The target is a lipocalin-like domain-containing protein from Sphingobacterium, possibly just one domain of the full protein. The site is a stretch of β-strand surface that combines nonpolar side chains, charged ones and accessible backbone, and the binder is a 71-residue helical minibinder. Every structure and binding outcome here is computed, not measured.

Target sequence: MKRFFFLPLLITIISCGTSANGPKKPKIEGNWRWIKSTGGYAGRTTTPESTNKELHLQITKDSIFSYENGELQSARPYHLQLGKAIESQKMEWLIESGVHKTSIYRRDSVLIMNQQCYDCFSQTYVKMKE

Starting binder: MTKKERIKELKKLIRQRKLSPEAREQFSFLIRLIENKETSSEIIRQFIKFLRRKYPDLEEIYDIIKKIIDQ

Backbone model:
């Protein structure tokens, strides 16, 4: 008795990351403690230690509140929009608030925010306990 | 005078005053936060404190805001 085996052509459809919709929308609501900023003309890095400042963000579904040493320093509405980032030229999630755009990337408890202008700052935050 | 009527008066005053575009946007946003029942009283109080620091010579506006918040 002969058994024949068809070796079927395994069509490995690796379409992960080829979606036209771009990256997954990050969940950014909550409280975020500032870790560092990098950028400007000199590419400087600033931290809470180097500036003697404790910054944090409170992000709701439609508003961002920025605090310095527990005192509110900025309050603005925002929305998220998928758009092309200036430096990467890739579609990224953007915080849009008035004319200002900031690309965002979240990995676990870390949030990176890149202002969408030349010679601007990249800011790193860590998720605070609620 | 009701809280709703005072909010109307504040909106009118903001439109009629020669405020910078940034200031007008900030006061309009404060009004939206006040009108949103989900916004905490502490956030509103801190935002008012911030606005007083940044735009100090607007006592007529802050007087109306105080009356709105105290109600």
């Amino acid at each position: 008795m002969k058994r024949f085996f068809f070796l079927p052509l395994l069509i490995t459809i690796i379409s992960c990351g080829t979606s036209a919709n771009g990256p997954k929308k990050p969940k950014i609501e909550g409280n975020w403690r500032w870790i560092k900023s990098t950028g400007g003309y000199a590419g400087r890095t600033t931290t809470p230690e180097s500036t003697n400042k404790e910054l944090h963000l409170q992000i709701t579904k439609d508003s961002i509140f920025s605090y310095e040493n527990g005192e509110l320093q900025s309050a603005r509405p925002y929305h998220l929009q998928l758009g092309k980032a200036i430096e990467s030229q890739k579609m990224e999630w953007l915080i849009e608030s008035g004319v200002h755009k900031t690309s965002i990337y979240r990995r676990d408890s870390v949030l990176i925010m890149n202002q969408q202008c030349y010679d601007c700052f990249s800011q790193t935050y860590v998720k605070m306990k609620e | 005078m009701t809280k709703k009527e005072r909010i109307k008066e504040l909106k009118k005053l903001i439109r009629q005053r020669k405020l910078s575009p940034e200031a007008r946007e900030q006061f309009s946003f404060l009004i939206r936060l006040i009108e949103n029942k989900e916004t905490s009283s502490e956030i509103i109080r801190q935002f008012i404190k911030f606005l007083r620091r940044k735009y100090p010579d607007l006592e007529e506006i802050y007087d109306i805001i105080k009356k709105i918040i105290d109600q």

At the start, binder helix 2 presents Q26, F29 and L33, and helix 3 presents I43, Q46, F47, F50 and R53. They face the target's F65, E71, L72, Q73, A75, R76 and P77. Throughout, residues numbered 53 or lower are the binder's, and higher ones are the target's. Each step mutates the best design so far, called the parent.

## Step 1: I43L

I43L ranks far lower than the starting design. The helix 3 isoleucine rests against the target's F65, and leucine does too. Nearby, Q46 loses its packing with L72 while F50 picks that residue up. Moving the side chain's branch point may shift how the helix sits, but these modest changes don't explain so large a drop.

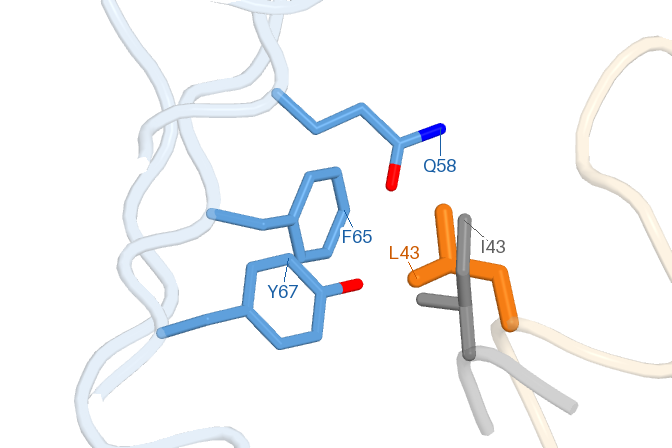
I43L near target Q58, F65 and Y67, with the old side chain in gray, the new one in orange and target residues in blue. Each close-up shows one of several predicted models, with close polar atoms joined by dashes; the description keeps to bonds found in a majority of the models.

## Step 2: R53H

R53H is predicted to weaken binding sharply. In helix 3, the arginine lies along the target's E71, forms a salt bridge with it and hydrogen-bonds to the backbone of L72. With histidine, the binder has no reliable placement. Histidine is shorter and mostly uncharged, so it probably cannot supply either the reach or the charge.

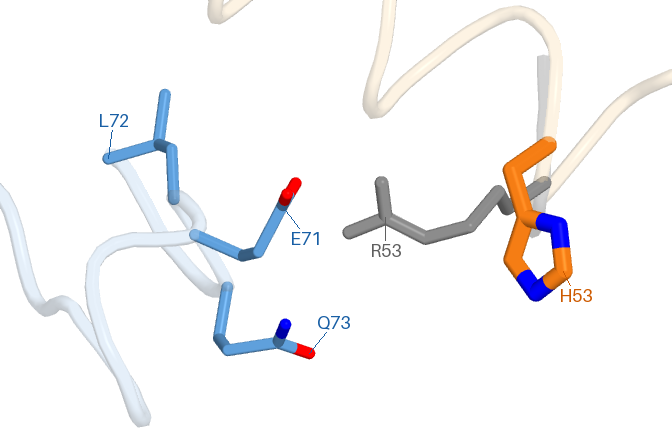
R53H beside target E71, L72 and Q73.

## Step 3: I43L/Q46S

The pair I43L/Q46S also ranks far lower. In the parent, I43 touches the target's F65, while Q46 leans on L72 and hydrogen-bonds to its backbone. The variant's position is too uncertain to assign contacts. Serine may be too short to replace glutamine, but I43L is already costly alone, so serine's share is unknown.

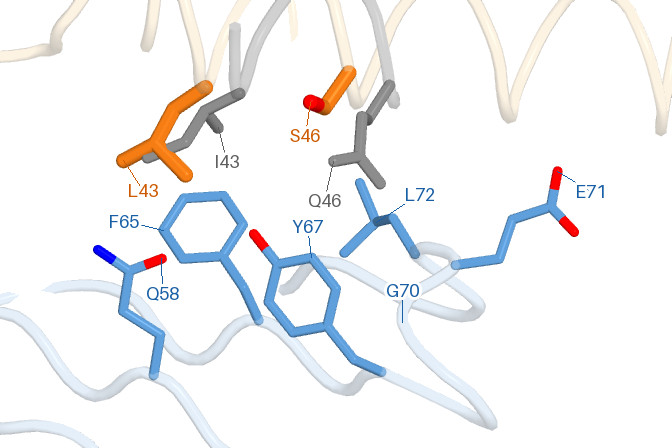
I43L/Q46S with target Q58, F65, Y67 and G70 to L72.

## Step 4: F47L

With F47L, predicted binding weakens greatly. The helix 3 phenylalanine covers the target's L72 and A75, and the leucine variant has no dependable docked position. Leucine is still hydrophobic, so the likely problem is its shape or shorter reach.

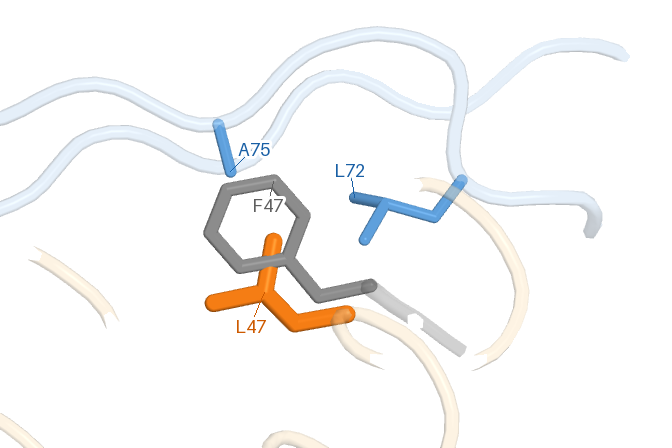
F47L facing target L72 and A75.

## Step 5: F29I

F29I ranks higher and becomes the parent. In helix 2, the phenylalanine lies over the target's A75, R76 and P77. Isoleucine keeps A75 and R76, gives up P77 and reaches F65. Its neighbors adjust as well: E25 now rests on P77, and R32 meets the target's D62 in a salt bridge, although Q46 loses its packing with L72.

A plausible reading is that the more compact side chain lets helix 2 settle differently, bringing more of its length into play.

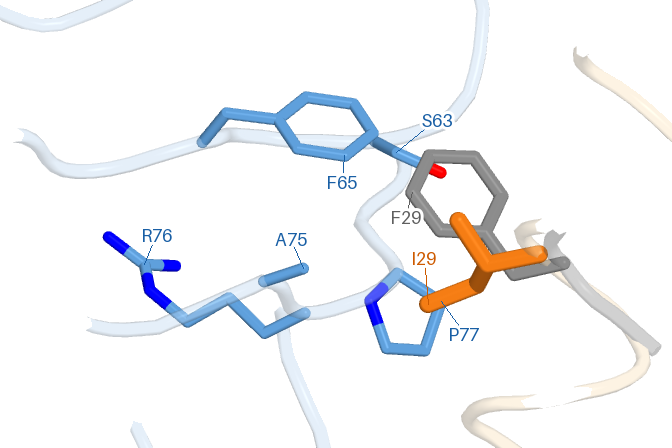
F29I with target S63, F65, A75, R76 and P77, the old binder overlaid on the new pose.

## Step 6: L33I

L33I ranks far below the new parent. The helix 2 leucine sits against the target's F65 ring, and with isoleucine the complex cannot be modelled with confidence. The two residues are the same size, which suggests that shape matters here: isoleucine branches closer to the backbone and may meet the ring poorly.

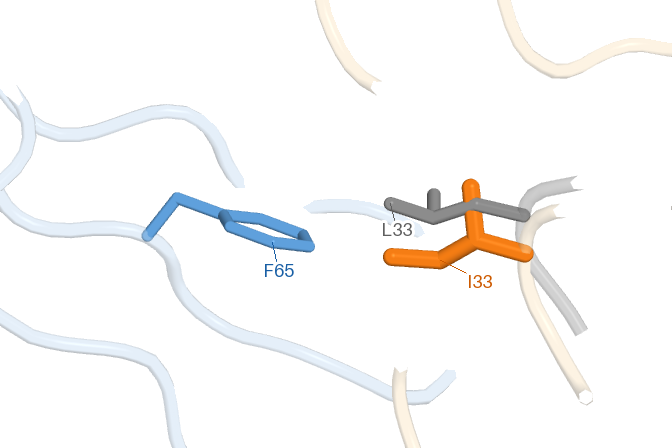
L33I next to target F65.

## Step 7: Q26F/Q46M

Together, Q26F/Q46M are predicted to weaken binding severely. The helix 2 residue Q26 hydrogen-bonds to the backbone of the target's A75, whereas Q46 in this parent only grazes Y67, G70 and L72. No trustworthy pose emerges for the variant. Phenylalanine's side chain cannot make that hydrogen bond, which makes it a reasonable suspect, but the two mutations are not separated.

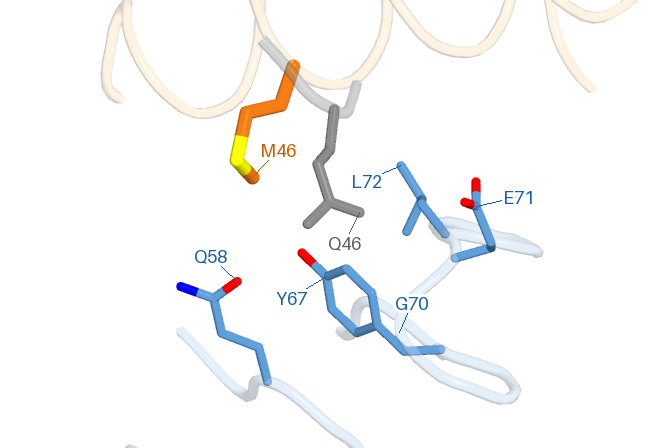
The Q46M mutation near target Q58, Y67 and G70 to L72.

## Step 8: Q46T/F47L

Q46T/F47L ranks lower than the parent. Threonine makes a firmer contact with the target's L72 than the glutamine does. However, F47 in this parent spans F65, L72 and A75, and leucine retains only F65. R32 also loses its packing against D62. Thinner coverage of the hydrophobic patch could outweigh the gain at 46, though the pair alone cannot establish that.

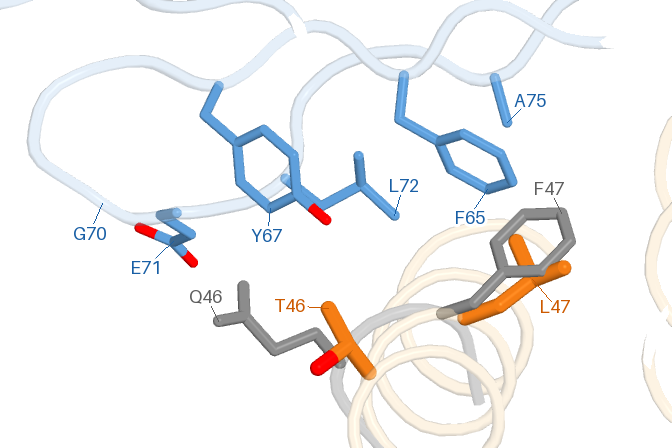
Q46T/F47L with target F65, Y67, L72 and A75.

## Step 9: Q46D/F47R

A large fall in rank follows Q46D/F47R. The parent's light contact at 46 and broad contact at 47 give way to a complex with no well-defined arrangement. Arginine would bring a charge to the nonpolar patch formed by the target's F65, L72 and A75, which is usually costly. The aspartate arrives with it, so neither can be judged individually.

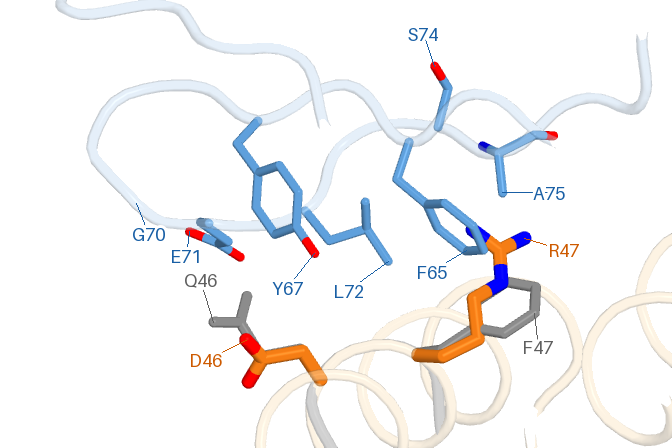
Q46D/F47R overlaid on the parent's pose, near target F65, Y67, L72 and A75.

## Step 10: Q46F/F47V

Q46F/F47V is predicted to weaken binding considerably. It puts a ring where glutamine only brushes the target, and removes the ring that spans F65, L72 and A75. The resulting placement is unreliable. Bulk at 46 evidently does not rescue this combination, although either mutation could be the cause.

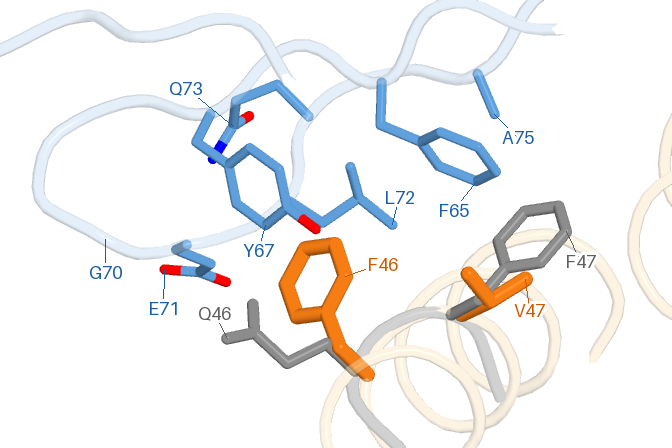
Q46F/F47V overlaid on the parent's pose, near target F65, Y67, L72 and A75.

## Step 11: Q26D

On its own, Q26D ranks far lower. Glutamine's hydrogen bond to the backbone of the target's A75 is at stake again, and the variant finds no convincing pose. Aspartate is shorter, negatively charged and normally unable to donate a hydrogen bond. Both it and the phenylalanine of step 7 lack the side-chain amide, consistent with that group being needed here.

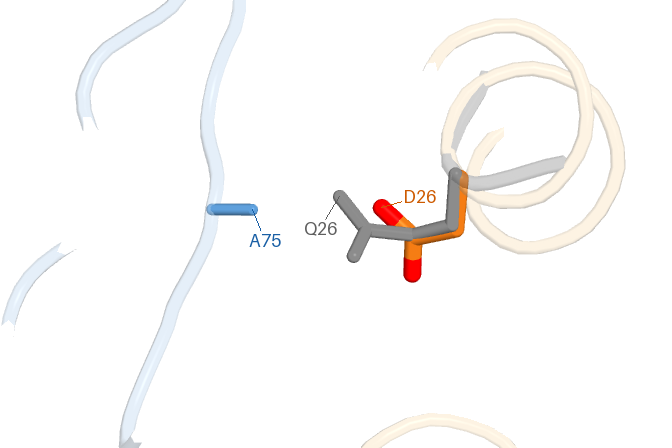
Q26D overlaid on the parent's pose, beside target A75.

## Step 12: L33K

Predicted binding is much weaker with L33K. Leucine offers the target's F65 a compact nonpolar surface, while the lysine variant cannot be placed reliably. A flexible chain with a charged tip is probably a poor substitute for that fit, especially if the charge becomes partly buried.

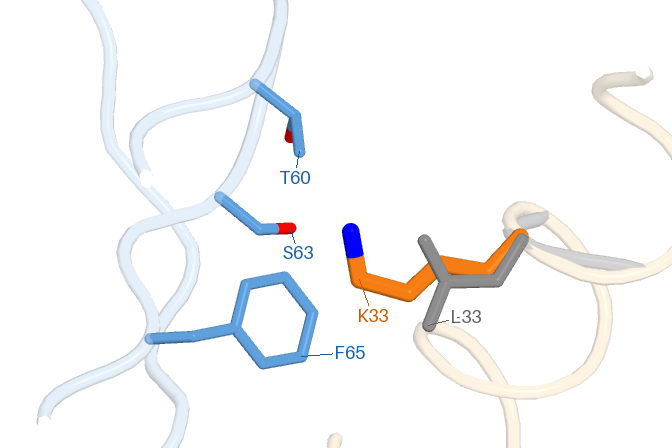
L33K overlaid on the parent's pose, near target T60, S63 and F65.

## Step 13: F47L

F47L, now on the parent carrying F29I, ranks lower. Of the target's F65, L72 and A75, leucine holds only L72. Q46 gains contact with L72 and a hydrogen bond to the G70 backbone, but R32 loses its packing with D62, and I43 loses the contact it has with Q58 in this parent.

As in step 8, leucine covers only part of the patch. This time it shows that the mutation is enough to cause a loss without any change at 46.

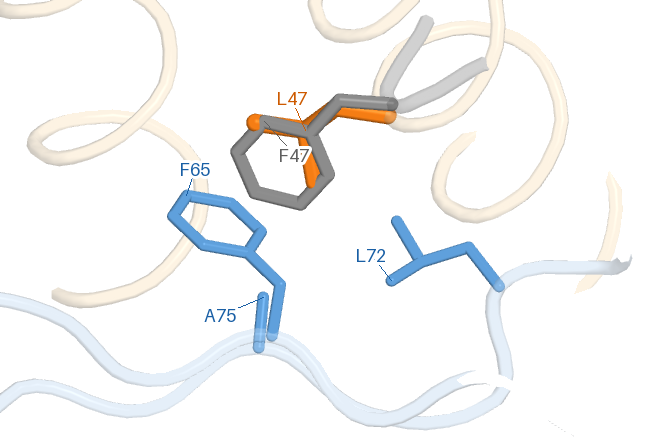
F47L among target F65, L72 and A75.

## Step 14: L33F

L33F drops the design far down the ranking. Replacing the leucine against the target's F65 might seem to offer ring stacking, but the prediction settles on no clear complex. The ring may be too bulky. With isoleucine and lysine also ranking far lower, this spot appears to need leucine's particular shape as well as its nonpolar character.

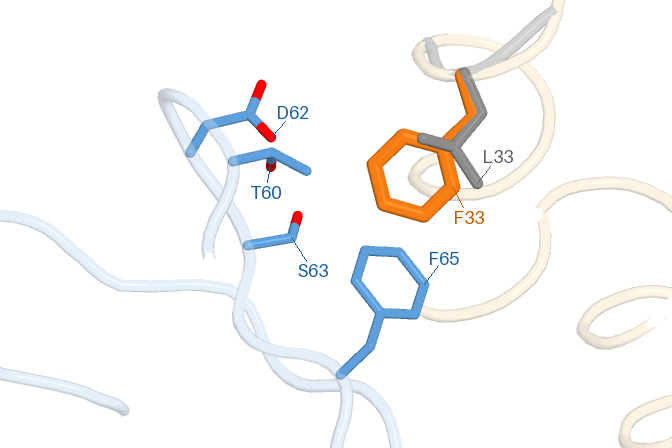
L33F overlaid on the parent's pose, near target T60, D62, S63 and F65.

## Step 15: F47V

F47V is predicted to weaken binding by a wide margin, and leaves the docking uncertain. Valine is shorter even than leucine and probably cannot bridge the target's F65, L72 and A75 as phenylalanine does. This mutation alone could therefore account for the loss in step 10.

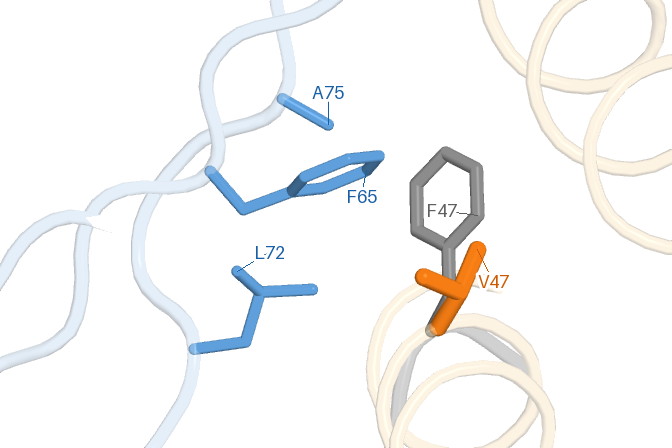
F47V facing target F65, L72 and A75.

## Step 16: E25F

The E25F variant ranks much lower. In helix 2, the glutamate rests against the target's P77, and no secure pose is found with phenylalanine. Aromatic rings often pair well with proline, so the known contact does not explain the result.

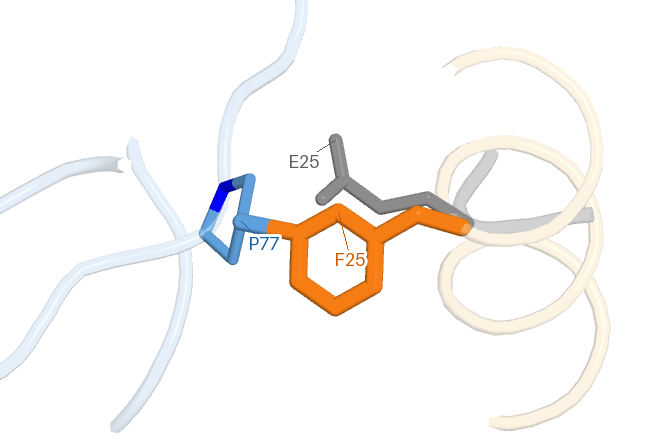
E25F beside target P77.

## Step 17: F47M

F47M is predicted to strengthen binding, and is carried forward. Methionine keeps the phenylalanine's contacts with the target's F65, L72 and A75. Next door, Q46 now nestles against L72 and hydrogen-bonds to the backbone of G70.

Long, unbranched and flexible, methionine seems able to span the patch where leucine and valine fall short, while perhaps leaving more room than a ring. Step 13 shows the same gains at Q46 with a lower rank, so they appear to pay off only when the rest of the interface is preserved.

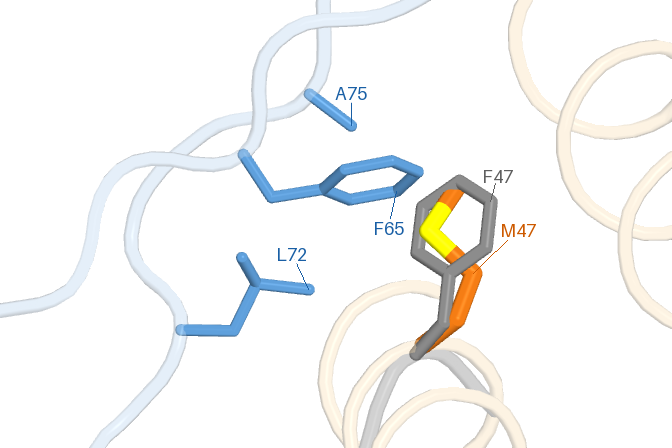
F47M among target F65, L72 and A75.

## Step 18: T2S/Q46D

T2S/Q46D ranks higher and becomes the parent. Position 2 is in a loop and makes no steady target contact as either threonine or serine. At 46, glutamine touches the target's Y67 and L72 and hydrogen-bonds to the G70 and L72 backbones. Aspartate keeps the packing but trades those backbone bonds for one with Y67.

A carboxylate is a good acceptor for a tyrosine hydroxyl, which offers a likely explanation, though neither mutation is tested alone. The result also points toward arginine as the main problem in step 9, albeit on a different parent.

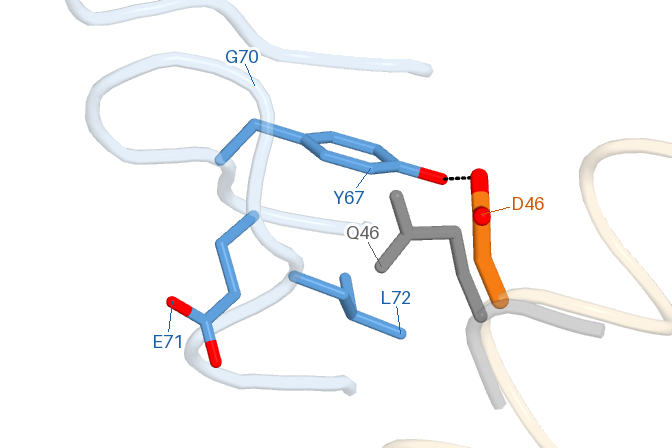
The Q46D mutation with target Y67, G70, E71 and L72.

## The resulting design

The best design overall is T2S/F29I/Q46D/F47M. It ranks far higher than the start, and its interface is predicted with confidence.

Final binder: MSKKERIKELKKLIRQRKLSPEAREQFSILIRLIENKETSSEIIRDMIKFLRRKYPDLEEIYDIIKKIIDQ

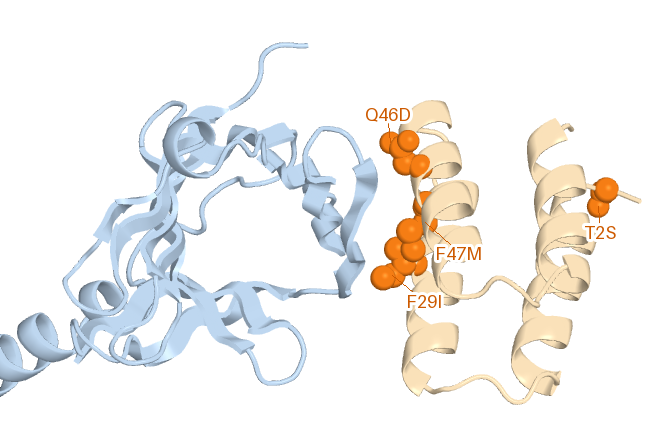
The final complex, with the target in pale blue, the binder in pale orange and side chains that differ from the start as orange spheres.

The predictions favor a closely fitted nonpolar center over the target's F65, L72 and A75. That means a compact isoleucine at binder position 29, leucine at 33, isoleucine at 43 and a side chain with reach at 47, where methionine outranks phenylalanine. F50, never mutated, extends the contact along L72, Q73 and S74.

Around that center, they favor polar partners: Q26 for the A75 backbone, R53 for E71 and the L72 backbone, and probably D46 for Y67. E25 rests on P77, and R32 pairs with D62, though its contribution is not tested directly.

The changes to avoid, by these predictions, are shorter branched side chains at 47, charges in the nonpolar center, rings at 25 or 33, and loss of the amide at 26 or the arginine at 53. Even exchanging leucine and isoleucine at 33 or 43 is predicted to weaken binding sharply, so this surface appears to select for shape as well as hydrophobicity.